Mutations in a minibinder against an archaeal phosphoribosyl-AMP cyclohydrolase

The binder covers a surface of phosphoribosyl-AMP cyclohydrolase, an enzyme of histidine biosynthesis, made up of the amino-terminal segment, one face of a helix, neighbouring strands with an adjoining loop, and the carboxy-terminal tail. All structures and binding effects described here are computed, and none is measured.

Target sequence: MRWNADFLLEKLKFRDGLIPVVAQDKDTRDVLMIGFMNRDALKITLETGYMHYWSRSRRRIWRKGEVSGHTQKVFEVRVNCEENSLLFLVEQKVAACHEGYRSCFYRKFEDSKYIIVERRIFDPREVYKDE

Starting sequence of the 91-residue binder: GVEEVRREIRRQVEETRKEVLAKVEAAVASGSKREIRRVRNEAKRMFSQAAIAPFLYIFKQGFPFEIRSILIEEVKELVEEHLSELLALLD

Here is the predicted structure of the unmutated complex.
Amino acid sequence: MRWNADFLLEKLKFRDGLIPVVAQDKDTRDVLMIGFMNRDALKITLETGYMHYWSRSRRRIWRKGEVSGHTQKVFEVRVNCEENSLLFLVEQKVAACHEGYRSCFYRKFEDSKYIIVERRIFDPREVYKDE
Amino acid sequence: GVEEVRREIRRQVEETRKEVLAKVEAAVASGSKREIRRVRNEAKRMFSQAAIAPFLYIFKQGFPFEIRSILIEEVKELVEEHLSELLALLD
Repeated sequence: MRWNADFLLEKLKFRDGLIPVVAQDKDTRDVLMIGFMNRDALKITLETGYMHYWSRSRRRIWRKGEVSGHTQKVFEVRVNCEENSLLFLVEQKVAACHEGYRSCFYRKFEDSKYIIVERRIFDPREVYKDE
Repeated sequence: GVEEVRREIRRQVEETRKEVLAKVEAAVASGSKREIRRVRNEAKRMFSQAAIAPFLYIFKQGFPFEIRSILIEEVKELVEEHLSELLALLD
């Protein structure tokens, strides 16, 4: 599914050229990851139907899963009340996390430590060889 | 027009194809399984990036959404076609 981005781009409030976005599993409603989009990344995401993020460290747009195939196909887009963040309901293939977890939020903070509360679903060394 | 935009899109993707093909040929000639794996991943990344500039070029033209949608799909198909062909050389 694809969306015309023009309306949203006129309404949304970007900060320093970026808007924070949440990717949520369309079926389980688990939060998968948080990232950022500049105006171009958002436009491409909406008009292709696949999540494209802005990498602040690499200063470029990248398509989620461009190497691994772990894509995030957009099912639905929601806007928060202040029009300064977005929620994407996505159909995710495999994992959001490079460490092999379906969600990047696989560690629970408790009593001054992190506890892994998700099952690792693949060995990242096998998927991201020679990256 | 639309045909001029299509020609420019093809030209941009062909530039990436030439660069990737050279890397693929070098990897095959090396006989190195490590180099083949590295180039396979690099090709995927390079073609994903190769779609970005054409998408932005389409957006700058000011076409109605329906026309943009068609051209965007053509970019996706072209990139996938080139990538598939070059990945097959690494098999």

The binder meets the target with its second and third helices. Helix 2 runs from the target's tail at Asp130, past loop residues Glu66 and Val67 and strand residue Ile61, to the target helix bearing Ile44 and Glu47. Helix 3 lies against target Arg2, Trp3 and Asn4. Each design is compared with the parent sequence, meaning the best one so far, and all mutations are in the binder.

After R37Y and F65K together, the predicted affinity for the target is lower. Tyr37 in helix 2 only grazes the target's tail, where Arg37 forms a salt bridge with Asp130. In helix 3, Phe65 rests on target Arg2, Trp3, Asn4 and Glu47, whereas Lys65 keeps only Arg2 and brings a like charge close to it. Binder Arg68 also loses its bonds to Asn4 and Asp6, and binder Glu73 its salt bridge with Arg2. Either mutation could be responsible, and neither is kept.

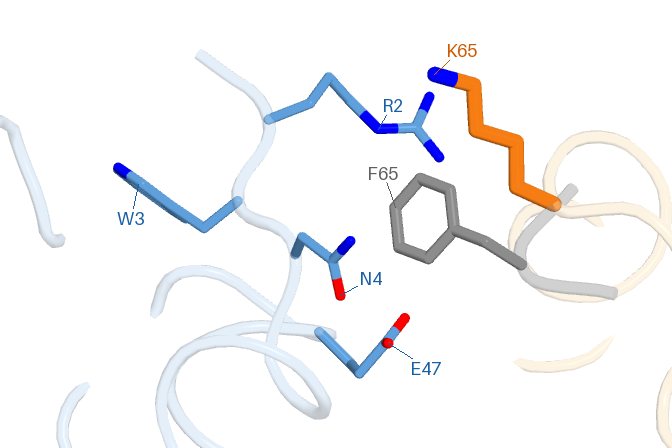
F65K beside target Arg2, Trp3, Asn4 and Glu47, with the old side chain in gray, the new one in orange and target residues in blue. Throughout, dashed lines are the polar contacts of just the one model drawn; the text goes by what most predictions agree on, which may be fewer bonds.

F59W merits a look because it leaves predicted binding about where it was. Phe59, in helix 2, lies on Lys43, Ile44 and Glu47 of the target helix. The larger tryptophan keeps Lys43 and exchanges the others for target Leu9. The site appears to accept either aromatic ring, and the parent sequence retains phenylalanine.

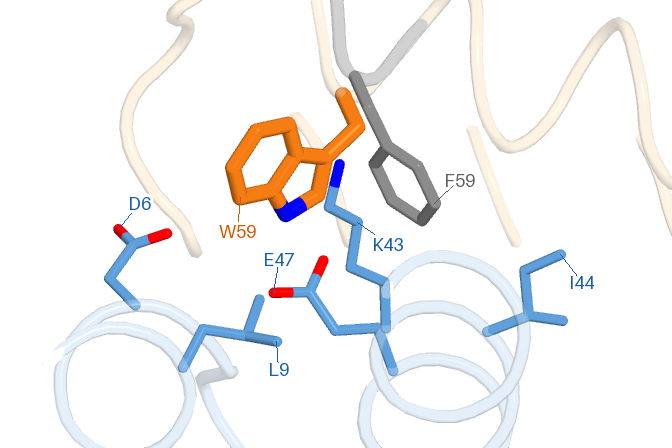
F59W with target Asp6, Leu9, Lys43, Ile44 and Glu47.

Introduced into this binder, L56F is a setback for predicted binding. Leu56 in helix 2 touches target Asp40, and phenylalanine extends the contact to Ile44 and Ile61, while the distant salt bridge from binder Arg37 to Asp130 disappears. Added hydrophobic contact would ordinarily help, so the rigid ring may be altering how the helix sits. Leucine stays.

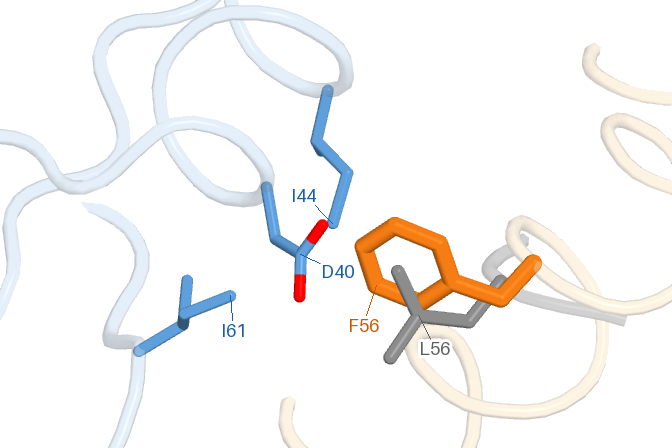
L56F with target Asp40, Ile44 and Ile61.

The model indicates that R37M with R38L leaves the interface about as strong as before. Met37 gives up the salt bridge with target Asp130 and leans on Lys129, while Leu38 settles against Asp130, which Arg38 hardly reaches. Nonpolar contact with the tail may make up for the ion pair, or this edge may contribute little. The pair is not carried forward.

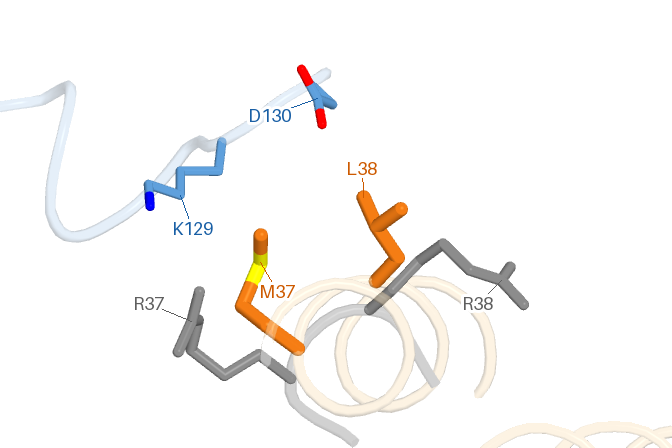
R37M and R38L with target Lys129 and Asp130.

After R37Y alone, the predicted affinity is essentially the same. In place of the salt bridge with target Asp130, the tyrosine forms a hydrogen bond to the backbone of Val127 and lies against Lys129. Arg37 is retained, but its tolerance of tyrosine suggests that the earlier loss with R37Y and F65K arises mainly from the lysine.

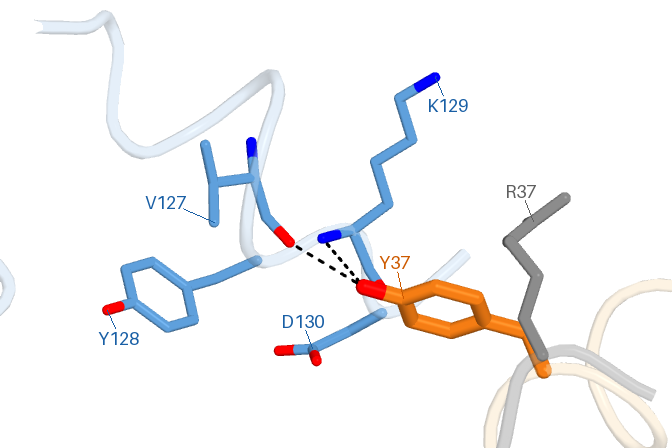
R37Y with target Val127, Tyr128, Lys129 and Asp130.

F65Y is of interest because it does not appreciably move predicted binding. Tyrosine preserves the ring's contacts with target Trp3, Asn4 and Glu47, though not with Arg2. Elsewhere, binder Lys76 gains a hydrogen bond to the backbone of Thr48, and binder Arg37 moves against the similarly charged Lys129. The added hydroxyl seems to be accommodated without benefit, and the parent sequence is unchanged.

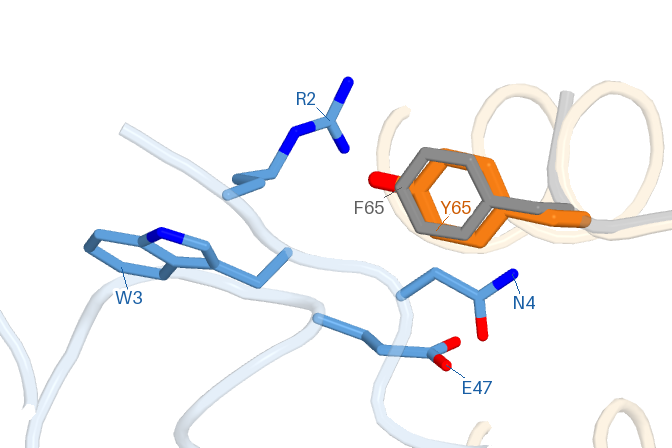
F65Y with target Arg2, Trp3, Asn4 and Glu47.

Placed in helix 3, E73A is a neutral change for predicted binding. Glu73 lies against target Arg2 and forms a salt bridge with it, whereas alanine scarcely reaches it. This ion pair seems dispensable, perhaps because pairing with a flexible terminal residue gains little over solvation by water. The mutation is not adopted.

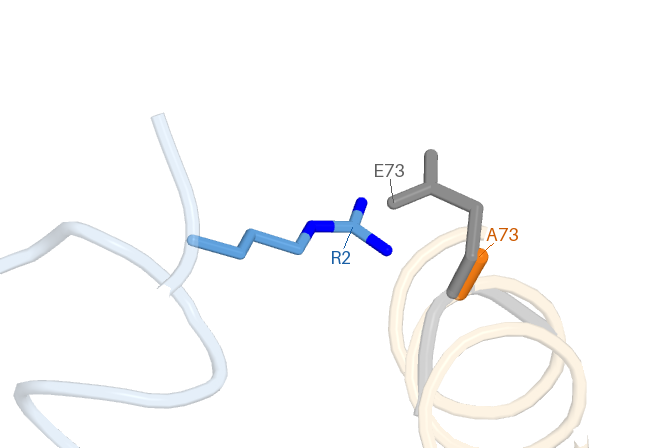
E73A with target Arg2.

According to the model, K44E weakens the interface with the target. Lys44 in helix 2 rests on target Val67, but glutamate leaves that contact and sits at the fringe of target Glu66. Binder Asn41 also leaves Val67, and the hydrogen bond to Glu66 passes from binder Ser48 to Gln49. A negative charge beside an acidic loop is a plausible cause, and lysine is kept.

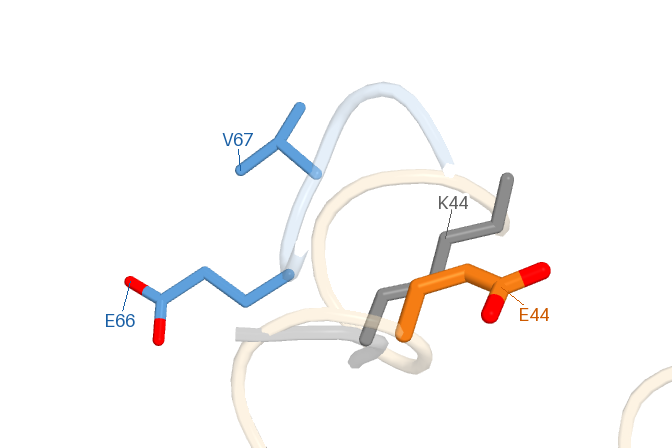
K44E with target Glu66 and Val67.

After S69Q, the predicted affinity for the target is higher. Ser69 in helix 3 forms hydrogen bonds with target Arg2. Glutamine still bonds to Arg2, also lies along it, and reaches the backbone of target Glu47 with a new hydrogen bond. The longer polar side chain probably helps by spanning the gap to the target helix. This design becomes the parent sequence.

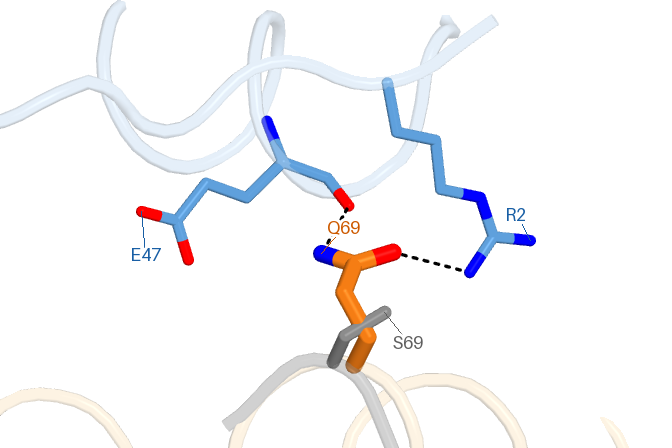
S69Q with target Arg2 and Glu47.

The combination of R38Y and R68M deserves attention because it greatly impairs predicted binding. The model no longer places the binder with any confidence, so the new contacts cannot be described. In the parent sequence, Arg38 only brushes target Asp130, whereas Arg68 in helix 3 makes a hydrogen bond to Asn4 and a salt bridge with Glu47. Methionine can supply neither, which makes R68M the likelier cause, although it is not tested alone. Both mutations are discarded.

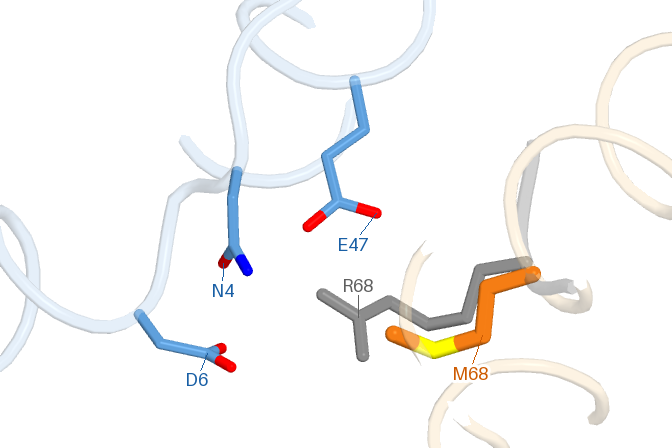
R68M, laid onto the pose of the parent sequence, with target Asn4, Asp6 and Glu47.

Introduced into the parent sequence, K44A is neutral for predicted binding. Alanine makes only marginal contact with target Glu66 and Val67, and binder Arg45 also slips off Val67, while binder Asn41 gains a hydrogen bond to Glu131. Since the lysine can be trimmed away, the cost of K44E more likely reflects the added acid than the lost packing. Lys44 remains.

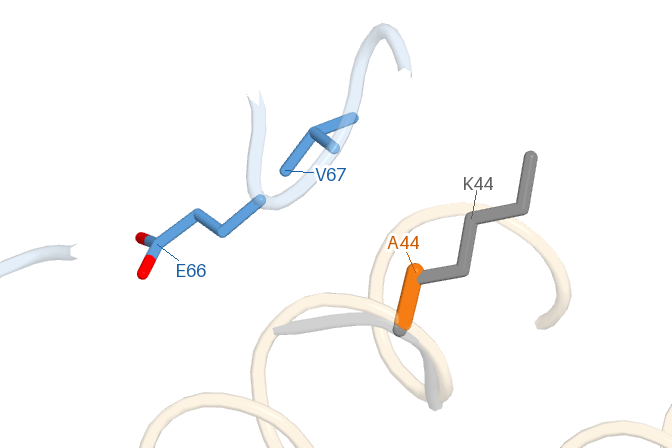
K44A with target Glu66 and Val67.

The model finds that F65Y together with K76E strengthens the interface. Tyr65 again covers target Trp3, Asn4 and Glu47 and releases Arg2. Further along helix 3, Lys76 holds a positive charge near target Arg2, and glutamate converts this repulsion into a salt bridge. Binder Gln69 and Glu73 lose their bonds to Arg2, and binder Ile72 leaves Glu47. Because F65Y alone was neutral in an earlier background, the charge reversal is the probable source of the gain. Both mutations enter the parent sequence.

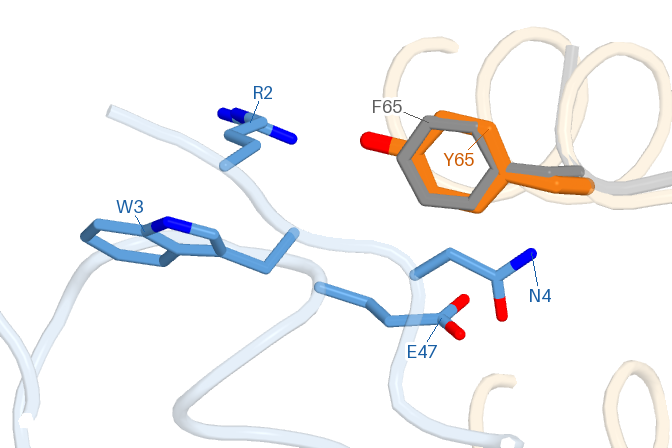
F65Y with target Arg2, Trp3, Asn4 and Glu47.

After P54M, the predicted affinity is higher. Neither proline nor methionine at this position in helix 2 makes a lasting contact with the target, so the effect appears indirect. Proline lacks the backbone amide hydrogen that a regular helix needs, and replacing it may let the helix reseat. In keeping with this, binder Ile52 moves from target Ile44 onto His52 and Trp62, and binder Lys44 gains a hydrogen bond to the backbone of Val67, while binder Gln49 stops packing against Arg60. Met54 is carried forward.

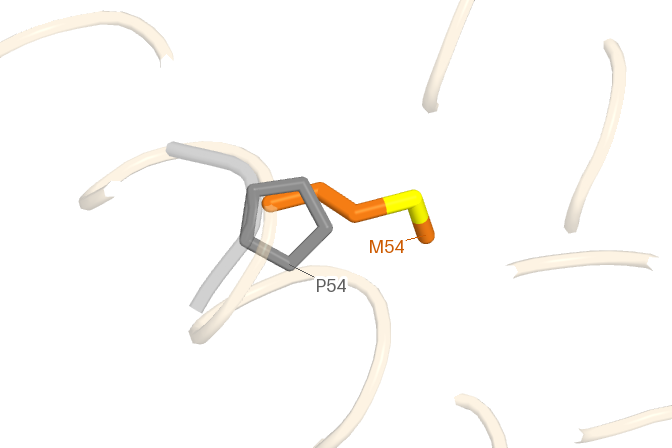
P54M, with no target residue close enough to be drawn.

E76M is worth examining because it makes little difference to predicted binding. Methionine gives up the salt bridge with target Arg2 and only skims Arg2 and Tyr50, while binder Glu73 and Gln69 resume their bonds to Arg2. Neighbouring residues thus seem able to take over, and removing the lysine's positive charge may matter more than supplying an acid at position 76. Glu76 is retained.

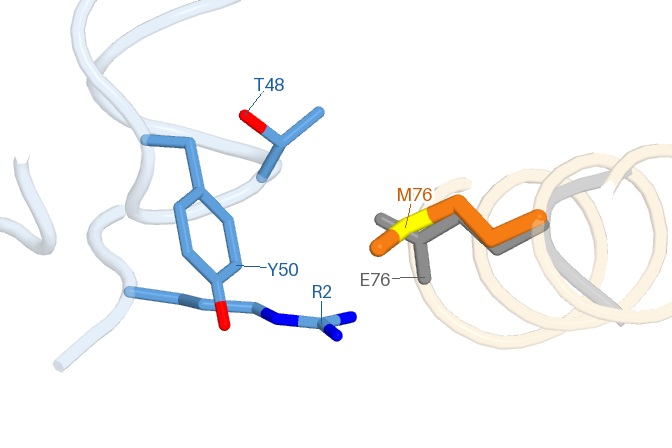
E76M with target Arg2, Thr48 and Tyr50.

In this background, the reversion Y65F is a neutral change for predicted binding. Phenylalanine sits on target Trp3, Asn4 and Glu47 just as tyrosine does, and binder Gln69 regains contact with Arg2. The hydroxyl again appears unimportant, which supports attributing the earlier paired gain to K76E. The parent sequence keeps Tyr65.

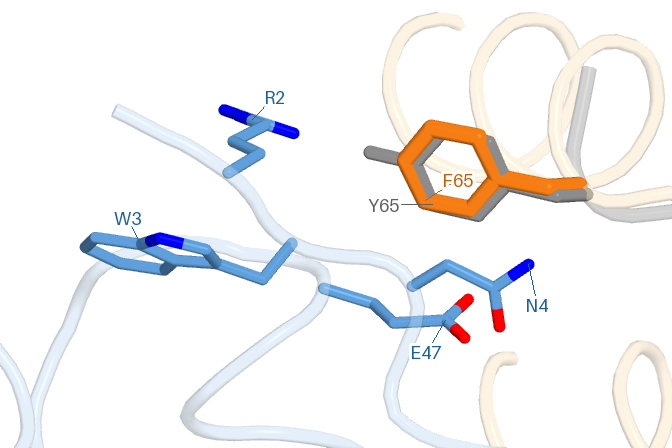
Y65F with target Arg2, Trp3, Asn4 and Glu47.

The model suggests that E73Q leaves the interface intact, with little change in strength. With Glu76 paired to target Arg2, binder Glu73 is already at the margin of that residue, and glutamine is equally peripheral. As with E73A, the charge at this position seems unnecessary. The mutation is not taken up.

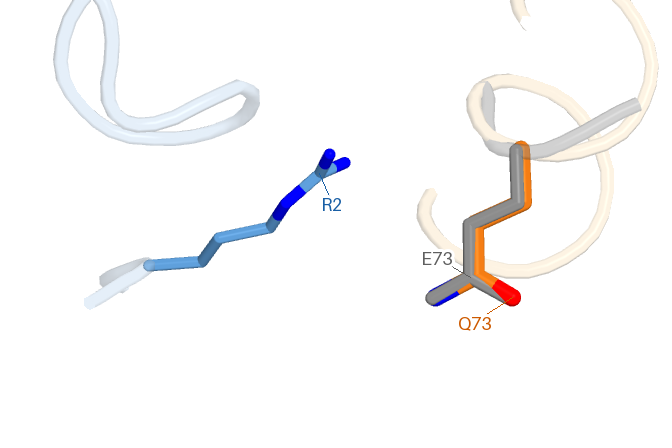
E73Q with target Arg2.

After F59N, the predicted affinity for the target is much lower. Asparagine still touches target Lys43 and forms a hydrogen bond to Glu47, but it loses the ring's packing against Ile44 and Glu47. Binder Tyr65 also comes away from Glu47, although binder Ile72 moves onto it. Given that tryptophan is tolerated, the position appears to need a large hydrophobic surface, for which a hydrogen bond is a poor substitute. Phe59 is kept.

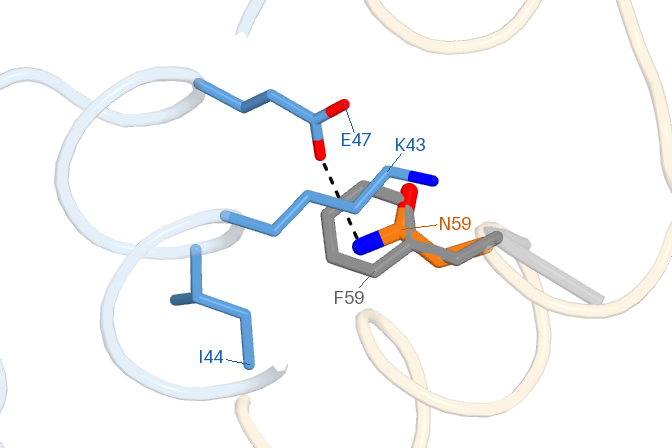
F59N with target Lys43, Ile44 and Glu47.

The best design overall carries P54M, F65Y, S69Q and K76E. It is predicted to bind far better than the starting sequence, and its interface is modelled with confidence.

Final sequence: GVEEVRREIRRQVEETRKEVLAKVEAAVASGSKREIRRVRNEAKRMFSQAAIAMFLYIFKQGFPYEIRQILIEEVEELVEEHLSELLALLD

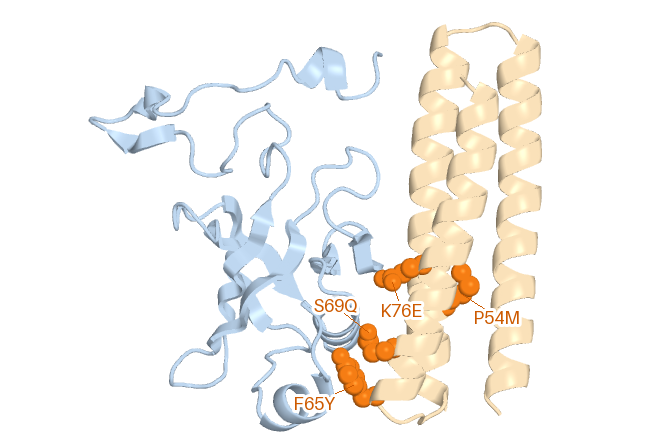
The final complex, with the target in pale blue, the binder in pale orange and the side chains that differ from the start as orange spheres.

The predictions favor a binder anchored on the target helix around Lys43, Ile44 and Glu47 and on the adjacent amino-terminal segment. They favor a large aromatic residue at binder position 59, phenylalanine or tyrosine at 65, and glutamine at 69 to reach the backbone of Glu47. Arginine at 68, which bonds to target Asn4, Asp6 and Glu47 in the final model, is best retained, although the evidence comes from a paired mutation. Binder Ile52 and Phe55 add hydrophobic contact but are untested. Leucine is preferred to phenylalanine at 56, methionine to proline within helix 2 at 54, and an acidic or neutral residue at 76.

The predictions argue against a small polar residue at 59, an acid at 44 beside target Glu66, and probably a lysine at 65 or 76 near target Arg2. The peripheral salt bridges from binder positions 37 and 73 appear replaceable, so the target seems to ask mainly for aromatic packing at the centre, well-placed polar contacts around Glu47, and freedom from like charges at these edges.